# A nanobody against an ABM domain: helix, loop and strand

How can one binder suit both an oily helix face and the polar, charged loop beside it? Nonpolar side chains gain from being buried, whereas polar groups need new partners when they lose their water. This site, on an ABM domain-containing protein from Alphaproteobacteria, presents both kinds of surface. All structures and changes in binding here come from computation, not experiment.

Target sequence: MYARIAEFQSTSKVNCDMIIAFFQNVMIPRNIKNGQLSCEVYRVSETTGFVISSFKNKADATKVMKIMADELNEVKGNTKIKLIEGERIFRIDQ

Starting nanobody: DVQLVESGGGLVQPGGSLRLSCAASGRTFGIKFMGWFRQAPGKEREFVVAITRRGLPFDAVSLEGRFTISRDNAKNTVYLQINSLRPEDTAVYYCASISSLFGTGTSPDDSGFYWGQGTLVTVSS

Folding the sequences together gives this model.
């Protein structure tokens, strides 16, 4: 199991709402179709949030990143997106 | 750099439909998205729906699919079809052209948005 966390920041609440809608309707459905296992979007403030993506392995995470490169550039603009990713070491449930 | 002209607003009864139009002109080559936003009296402007250059729509989750965007690339025009109108849909509807969703505020417009002047939709019996 492999995870990627992406932090995003927008200049306004309206822009952030639009970014979240773009994730939900365009990016995430395509990524799931292409091998992403799950995606969770969290809102931190009116203008900031983060995305937790899960994959079976690193190869699938790399494949999905390549597939979405053009659309990511359409939403990214000049703002740097911060990414962290890694292998799951363990999982503990309730 | 971009001029946006909305049309099609008016008074409609609950359950009715409207089709709004937005024509873009000027420096349109940098537009990545076009979309519709609305502002009800006493409320903040909110996102309704937008469409990518490739024609993929994305809408606000709460709108239950009653709002459909389409585009005519030859005319640089987007349309908003609003069905099953409710009194809470009463607002000024704004068209926007969008060059970036993750804008840094380096433009005089702060977000890479160019706005139209709006068209009023009133839903009342």
């Amino acid at each position: 199991m492999y995870a990627r966390i992406a932090e995003f920041q927008s200049t306004s609440k309206v822009n952030c709402d639009m970014i979240i809608a773009f994730f939900q309707n365009v990016m995430i459905p395509r990524n799931i179709k292409n091998g992403q296992l799950s995606c969770e979007v969290y809102r931190v403030s009116e203008t900031t949030g983060f995305v937790i993506s899960s994959f079976k392995n690193k190869a699938d995470a790399t494949k999905v990143m390549k597939i979405m490169a053009d659309e990511l550039n359409e939403v990214k603009g000049n703002t740097k997106i911060k990414l962290i990713e890694g292998e799951r070491i363990f999982r503990i449930d309730q | 750099d971009v001029q946006l002209v909305e049309s099609g607003g008016g008074l409609v009864q609950p359950g009715g439909s409207l089709r709004l139009s937005c024509a873009a002109s000027g420096r349109t080559f940098g537009i990545k998205f076009m979309g519709w936003f609305r502002q009800a009296p006493g409320k903040e402007r909110e996102f309704v729906v937008a469409i990518t250059r490739r024609g993929l729509p994305f809408d606000a989750v709460s709108l239950e699919g009653r709002f459909t965007i389409s585009r005519d690339n030859a005319k640089n025009t987007v349309y908003l079809q609003i069905n099953s109108l409710r009194p809470e849909d009463t607002a000024v509807y704004y068209c926007a052209s969008i060059s970036s969703l993750f804008g840094t505020g380096t433009s005089p417009d702060d977000s890479g948005f160019y706005w139209g002047q709006g068209t009023l939709v009133t839903v009342s019996s």

Numbering runs sequentially along each chain and follows no antibody scheme. The target's helix face includes Met18, Ile19, Ala21, Phe22, Phe23 and Val26, and its loop runs from Glu74 to Asn78 before entering a strand at Thr79. The nanobody meets them with framework residues and its three binding loops, CDR1 to CDR3.

Every replacement is in the binder. Each mutant is built on and compared with the reference, meaning the best design so far, and its replacements carry forward only if it becomes the new reference.

## The helix face and its surroundings

Is binding gained or reduced with F58H and F113Y? Greatly reduced, the prediction says. In the reference, Phe58 of CDR2 covers the target's Met18, Ala21, Phe22, Asn25 and Val26, while Phe113 of CDR3 rests against Asn15 and Met18. Both replacements bring polar groups to a largely oily surface, which may be costly, but the mutant cannot be placed reliably enough to read its contacts.

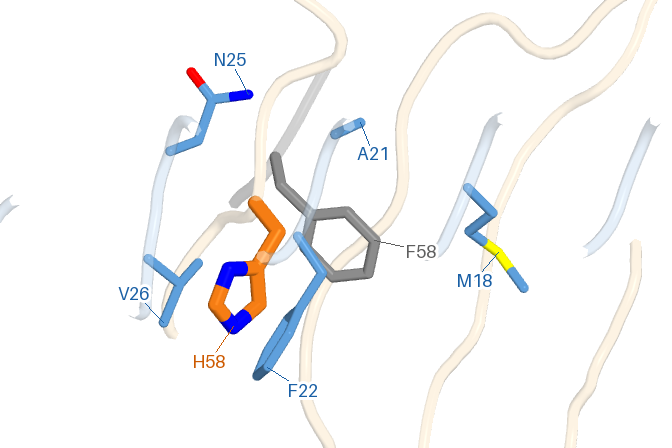
F58H on the earlier pose beside target Met18, Ala21, Phe22, Asn25 and Val26, with the old side chain gray, the new one orange and target residues blue. Throughout, dashed lines are the polar contacts of just the one model drawn; the text follows the consensus of the predictions, so the two can differ.

Judge the F33Y and L56D mutant: does predicted binding drop? No, it climbs, and this becomes the reference. In CDR1, Phe33 lies against the target's Phe22, Glu74 and Val75; Tyr33 keeps only Phe22. In CDR2, Asp56 merely grazes the target's Val26, which Leu56 presses against. The binder shifts and loses two hydrogen bonds involving its backbone, so the contacts do not explain the gain, and neither replacement can claim it alone.

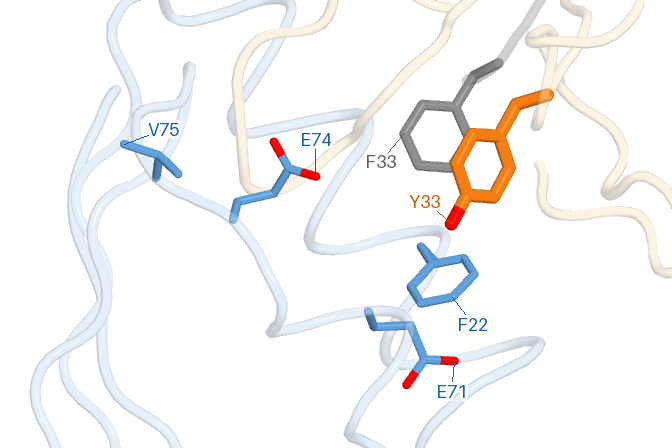
F33Y with target Phe22, Glu71, Glu74 and Val75.

Weaker or stronger: the binder with P57L and F102K? Neither; predicted binding is about the same. Position 57 only skims the target with either side chain. Phe102 of CDR3 nestles among the target's Ile19, Phe22, Phe23, Glu71 and Thr79, whereas Lys102 lies by Glu74 and Gly77 on the loop. The binder's Ser100 and Leu101 also engage Glu74, perhaps offsetting the lost aromatic packing.

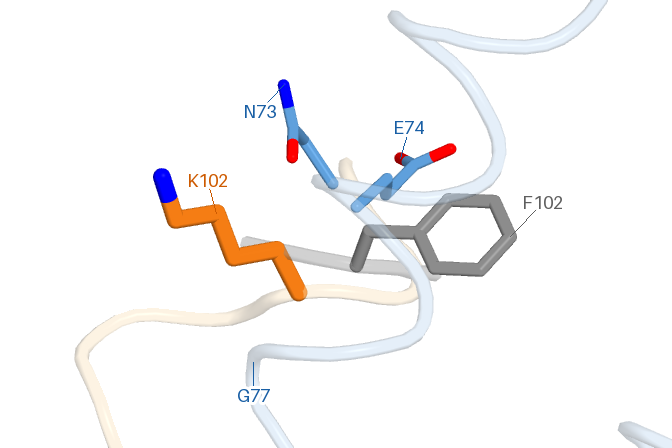
F102K with target Asn73, Glu74 and Gly77, the old binder overlaid on the new pose.

If the binder carried F58Y and S100N, would its binding get stronger? No, it is predicted to weaken instead. Tyr58 keeps the phenylalanine's contacts with the target's Ala21, Phe22, Asn25 and Val26, and Asn100, like the serine, hardly reaches Glu74. Two hydrogen bonds appear elsewhere, but the binder's Leu101 leaves the target's Met18. That loss or the added hydroxyl may matter, though the contacts give no clear cause.

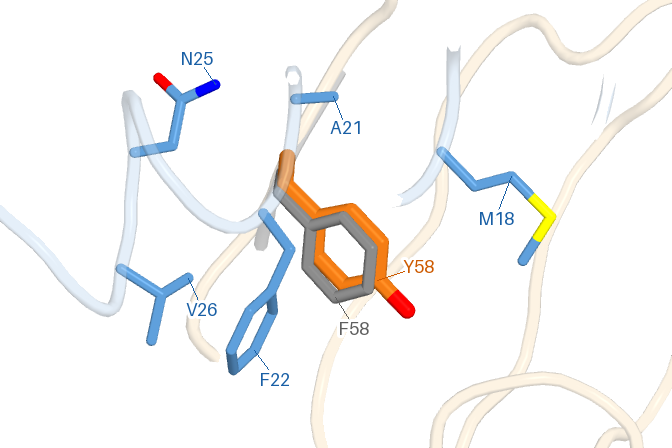
F58Y with target Met18, Ala21, Phe22, Asn25 and Val26.

Does pairing F58L with L101F improve binding, or is it a liability? It is a large predicted liability. Leu58 retains the target's Ala21 and Asn25 but loses Phe22 and Val26, while Phe101 meets Met18 and Phe22 just as Leu101 does. The binder's Glu44 also approaches the like-charged target Glu46. The lost coverage suggests that position 58 needs a broad ring as well as an oily character.

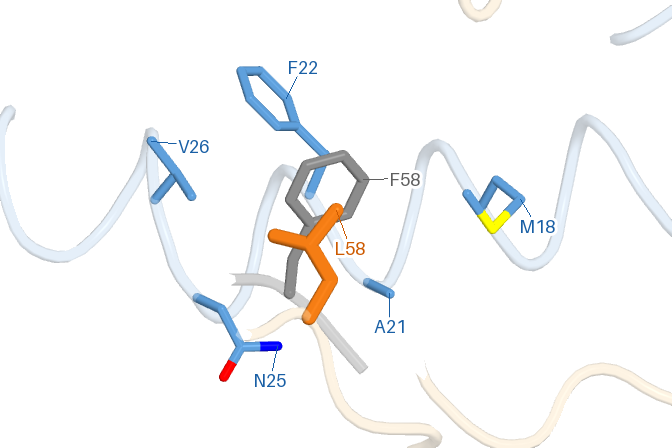
F58L with target Met18, Ala21, Phe22, Asn25 and Val26.

Is binding gained or reduced with Y33R and F58R? Sharply reduced in the model, with no dependable pose. Both original rings lie against the target's Phe22. Two flexible, charged side chains are plausibly poor substitutes on that aromatic surface.

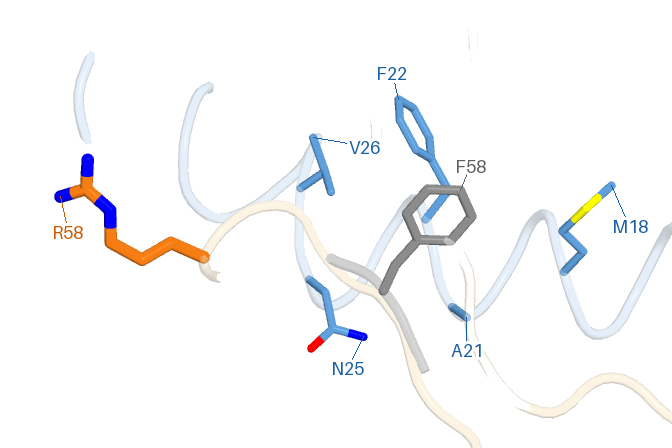
F58R on the earlier pose, with target Met18, Ala21, Phe22, Asn25 and Val26.

Judge the T52W mutant: does binding drop? Yes, it is predicted to drop steeply. Thr52 of CDR2 sits against the target's Val26, and with tryptophan there the binder finds no convincing placement. This lone replacement suggests that the space suits a small side chain and cannot take a double ring.

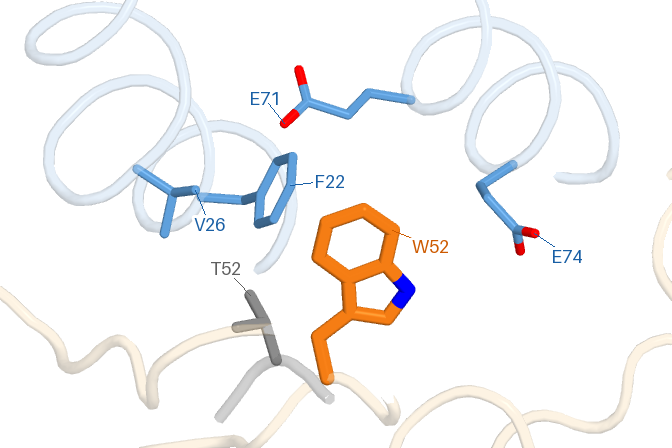
T52W with target Phe22, Val26, Glu71 and Glu74.

Weaker or stronger: the binder with F58Q and S111L? Much weaker by prediction, and its pose is uncertain. Ser111 of CDR3 has no lasting target contact to lose, whereas glutamine removes the ring covering the target's Ala21, Phe22, Asn25 and Val26. Position 58 is therefore the likelier cause, though the two are not separated.

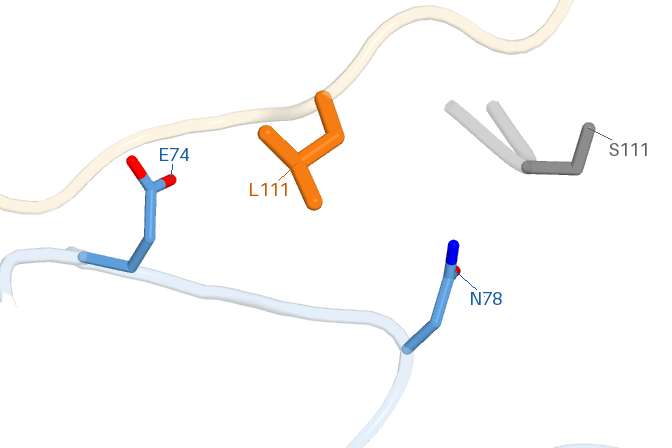
S111L on the earlier pose, with target Glu74 and Asn78.

## CDR3 and its neighbours across the site

If the binder carried G112L, would its binding get stronger? Yes, it is predicted to, and this mutant becomes the reference. Neither Gly112 nor Leu112 holds a steady contact with the target at this stage, so direct packing does not explain the gain. Leucine allows fewer backbone conformations than glycine and might steady CDR3.

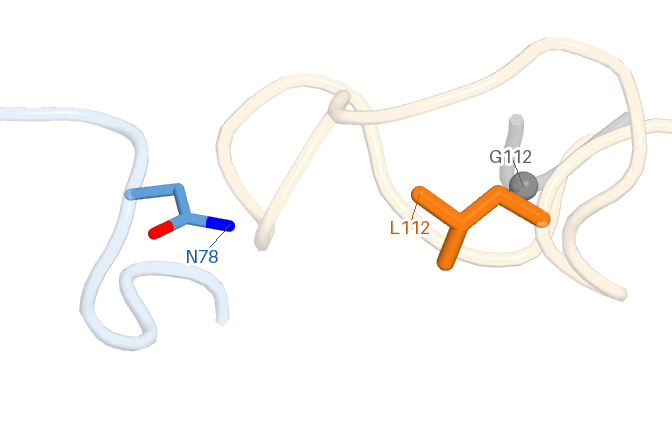
G112L with target Asn78.

Does combining I98F with F102D improve binding, or is it a liability? Neither; the predicted effect is roughly neutral. Phe98 keeps the isoleucine's contact with the target's Met18. Phe102 touches the target's Ile19, Phe22, Phe23, Glu71 and Glu74, whereas Asp102 meets only Gly77. The binder shifts, bringing its Leu101 against the target's Glu74 while giving up other packing. It may have found an alternative fit, but the contacts leave the tie unexplained.

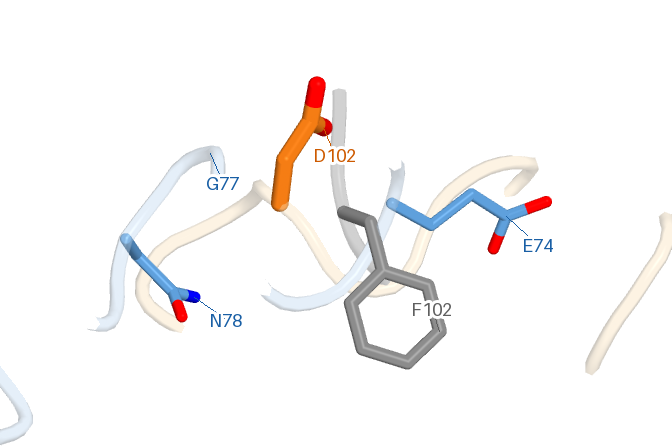
F102D with target Glu74, Gly77 and Asn78, the old binder overlaid on the new pose.

Is binding gained or reduced with F58I and T106Y? Heavily reduced in the prediction, with no trustworthy pose. Thr106 only brushes the target's Thr11 and Asn78, while Phe58 spans the helix face. Branched isoleucine probably cannot reproduce that flat cover, although the bulkier Tyr106 could contribute to the loss.

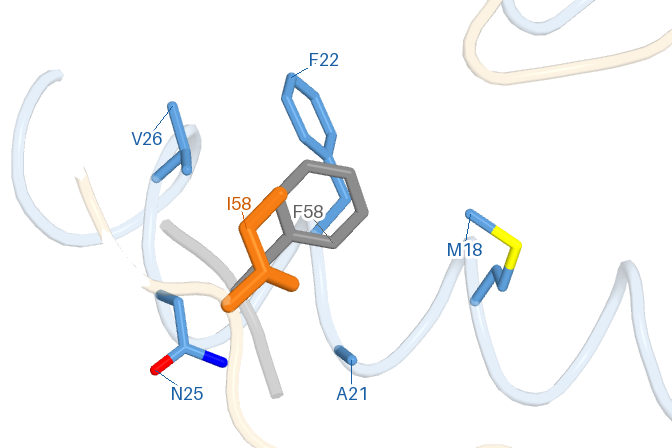
F58I with target Met18, Ala21, Phe22, Asn25 and Val26.

Judge the G103T mutant: does binding drop? Yes, the model has it falling. Gly103 passes lightly over the target's Glu74, Lys76 and Thr79; Thr103 makes equally faint contact with Thr11, Asn15, Asn78 and Thr79. The side chain adds no firm packing and may hinder a backbone shape that glycine adopts easily.

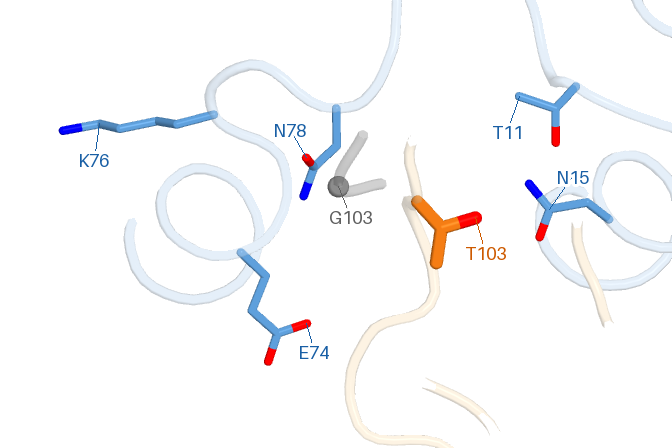
G103T with target Thr11, Asn15, Glu74, Lys76 and Asn78.

Weaker or stronger: the binder with Y33W? Weaker, as computed. In the current reference, Tyr33 contacts the target's Phe22 and Glu74 and hydrogen-bonds to the latter. Trp33 keeps that bond and the Phe22 contact, and reaches Met18 and Ile19. However, the binder shifts: its Leu101 loses Met18 and Phe22, its Thr52 loses Val26, and its Asp56 nears the target's negative Glu71. The larger ring seems to gain contacts at its neighbours' expense.

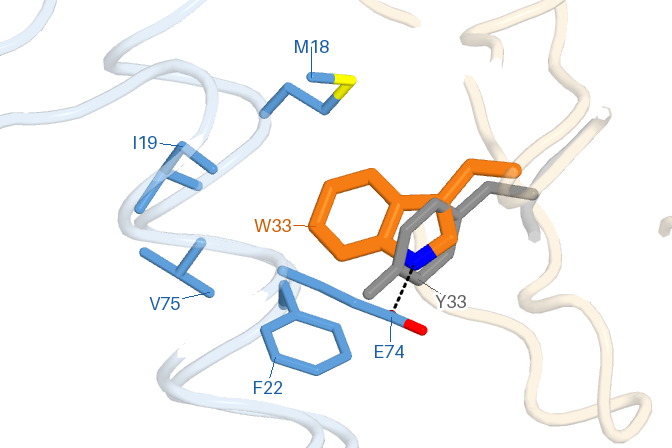
Y33W with target Met18, Ile19, Phe22, Glu74 and Val75.

## The target's loop and strand edge

If the binder carried S100A and S107F, would its binding get stronger? Yes, the prediction improves, making this the reference. Ala100 settles against the target's Glu74, which Ser100 scarcely reaches. Phe107 grazes the target's Asn78, where Ser107 has no stable contact. The binder's Phe102 also gains a backbone hydrogen bond with the target's Gly77. CDR3 may now sit closer to the loop, but the credit belongs to the pair.

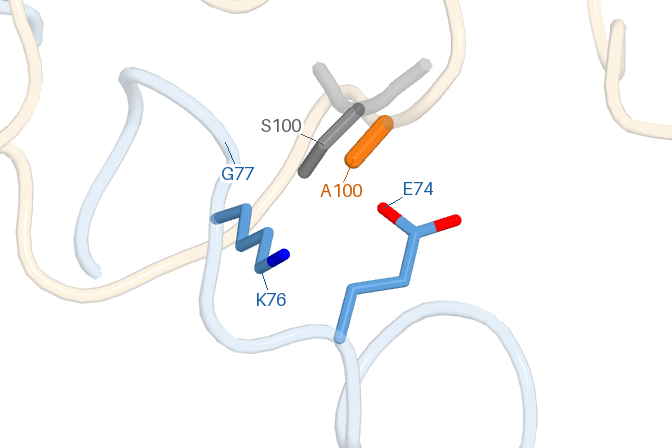
S100A with target Glu74, Lys76 and Gly77.

Does G103D improve binding, or is it a liability? It is a predicted liability. Gly103 now forms a backbone hydrogen bond with the target's Thr79. Asp103 preserves it, leans on the target's Lys76 and Gly77, and bonds to the Lys76 backbone, while the binder's Leu112 loses Gly77. Despite added contacts here and in CDR1, the cost of restricting the backbone or partly burying a charge may dominate.

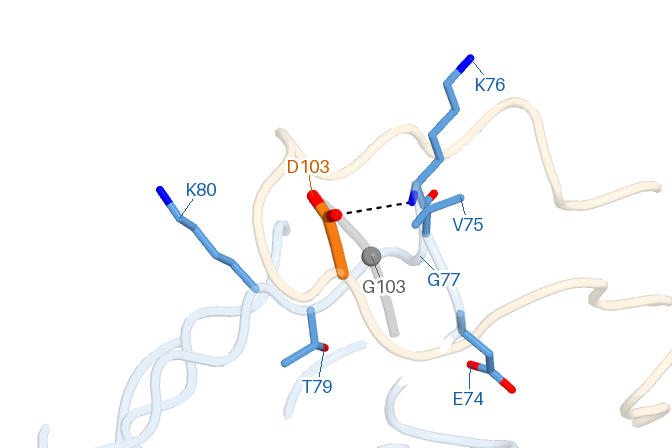
G103D with target Glu74, Val75, Lys76, Gly77, Thr79 and Lys80.

Is binding gained or reduced with F102T? Greatly reduced, according to the model. Phe102 now fills a pocket formed by the target's Ile19, Phe22, Phe23, Met27, Glu71, Leu72, Glu74 and Ile81, with backbone bonds to Glu74 and Gly77. Thr102 keeps only the Ile19 and Ile81 packing and bonds to the Glu71 backbone. A new salt bridge from binder Asp109 to target Lys76 does not compensate. Threonine appears to leave the pocket underfilled, whereas the tolerated lysine and aspartate, each paired with another replacement in an earlier reference, lie outside it by the loop.

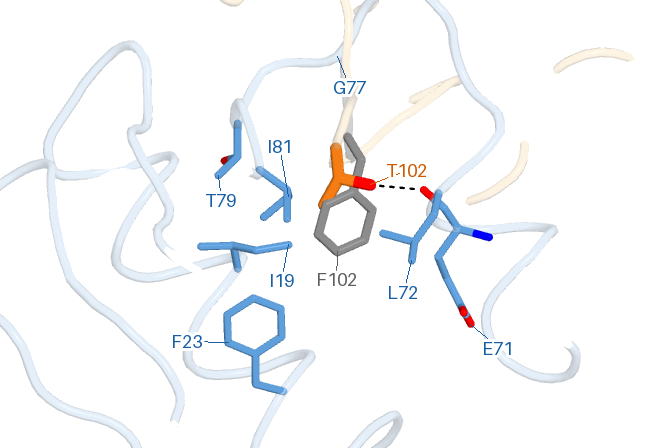
F102T with target Ile19, Phe23, Glu71, Leu72, Gly77, Thr79 and Ile81.

Judge the G103P and F107E mutant: does binding drop? Yes, a drop is predicted. Proline has no backbone NH to donate and restricts the chain's shape. Position 103 loses its bond to the target's Thr79, and the neighbouring Leu101 loses its backbone bonds to Asn78 and Thr79. Glu107 gives up only a faint touch on the target's Asn78, so proline is the likelier cause.

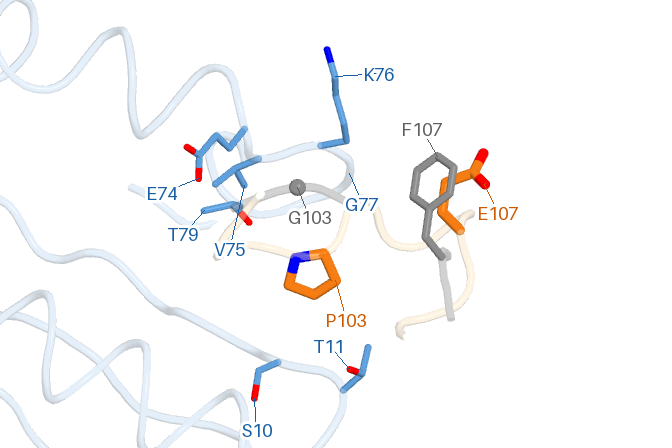
G103P and F107E with target Ser10, Thr11, Glu74, Val75, Lys76, Gly77 and Thr79.

## The whole interface

The best design carries F33Y, L56D, S100A, S107F and G112L. It is predicted to bind far better than the starting nanobody, and its interface is modelled with confidence.

Final nanobody: DVQLVESGGGLVQPGGSLRLSCAASGRTFGIKYMGWFRQAPGKEREFVVAITRRGDPFDAVSLEGRFTISRDNAKNTVYLQINSLRPEDTAVYYCASISALFGTGTFPDDSLFYWGQGTLVTVSS

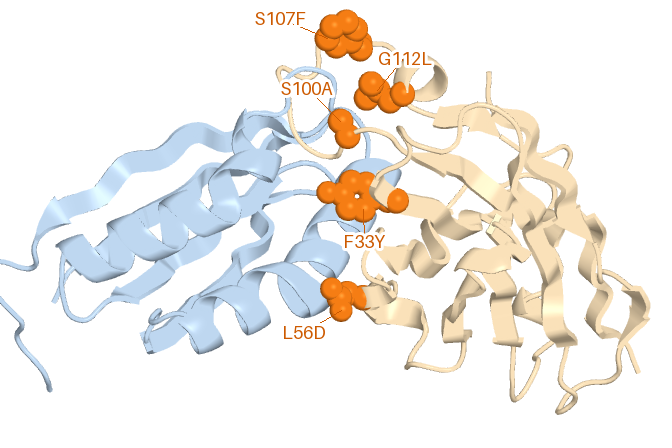
The final complex, with the target pale blue, the binder pale orange and side chains that differ from the start as orange spheres.

On the helix face, the predictions favor broad nonpolar cover. The binder's Phe37, Phe47, Ile98, Leu101 and Phe113 surround the target's Met18, while Tyr33 and Phe58 meet Phe22. Keep phenylalanine at 58: every mutant that replaces it fares worse, although each also carries a second replacement. Avoid tryptophan at 33 and 52, where tyrosine and the small threonine fit better.

Toward the loop, the predictions favor Phe102 in the pocket beside the target's Ile19 and Phe23, with binder residues 101 to 103 hydrogen-bonding through their backbone to the loop and strand. Glycine at 103 outperforms threonine, aspartate and the proline-containing mutant. The binder's Ala100 and Leu112 supply nonpolar contact along the loop, and its Lys32 forms a salt bridge with the target's Glu74. Avoid underfilling the pocket or adding side chains that disturb this backbone fit, even when they bring new hydrogen bonds.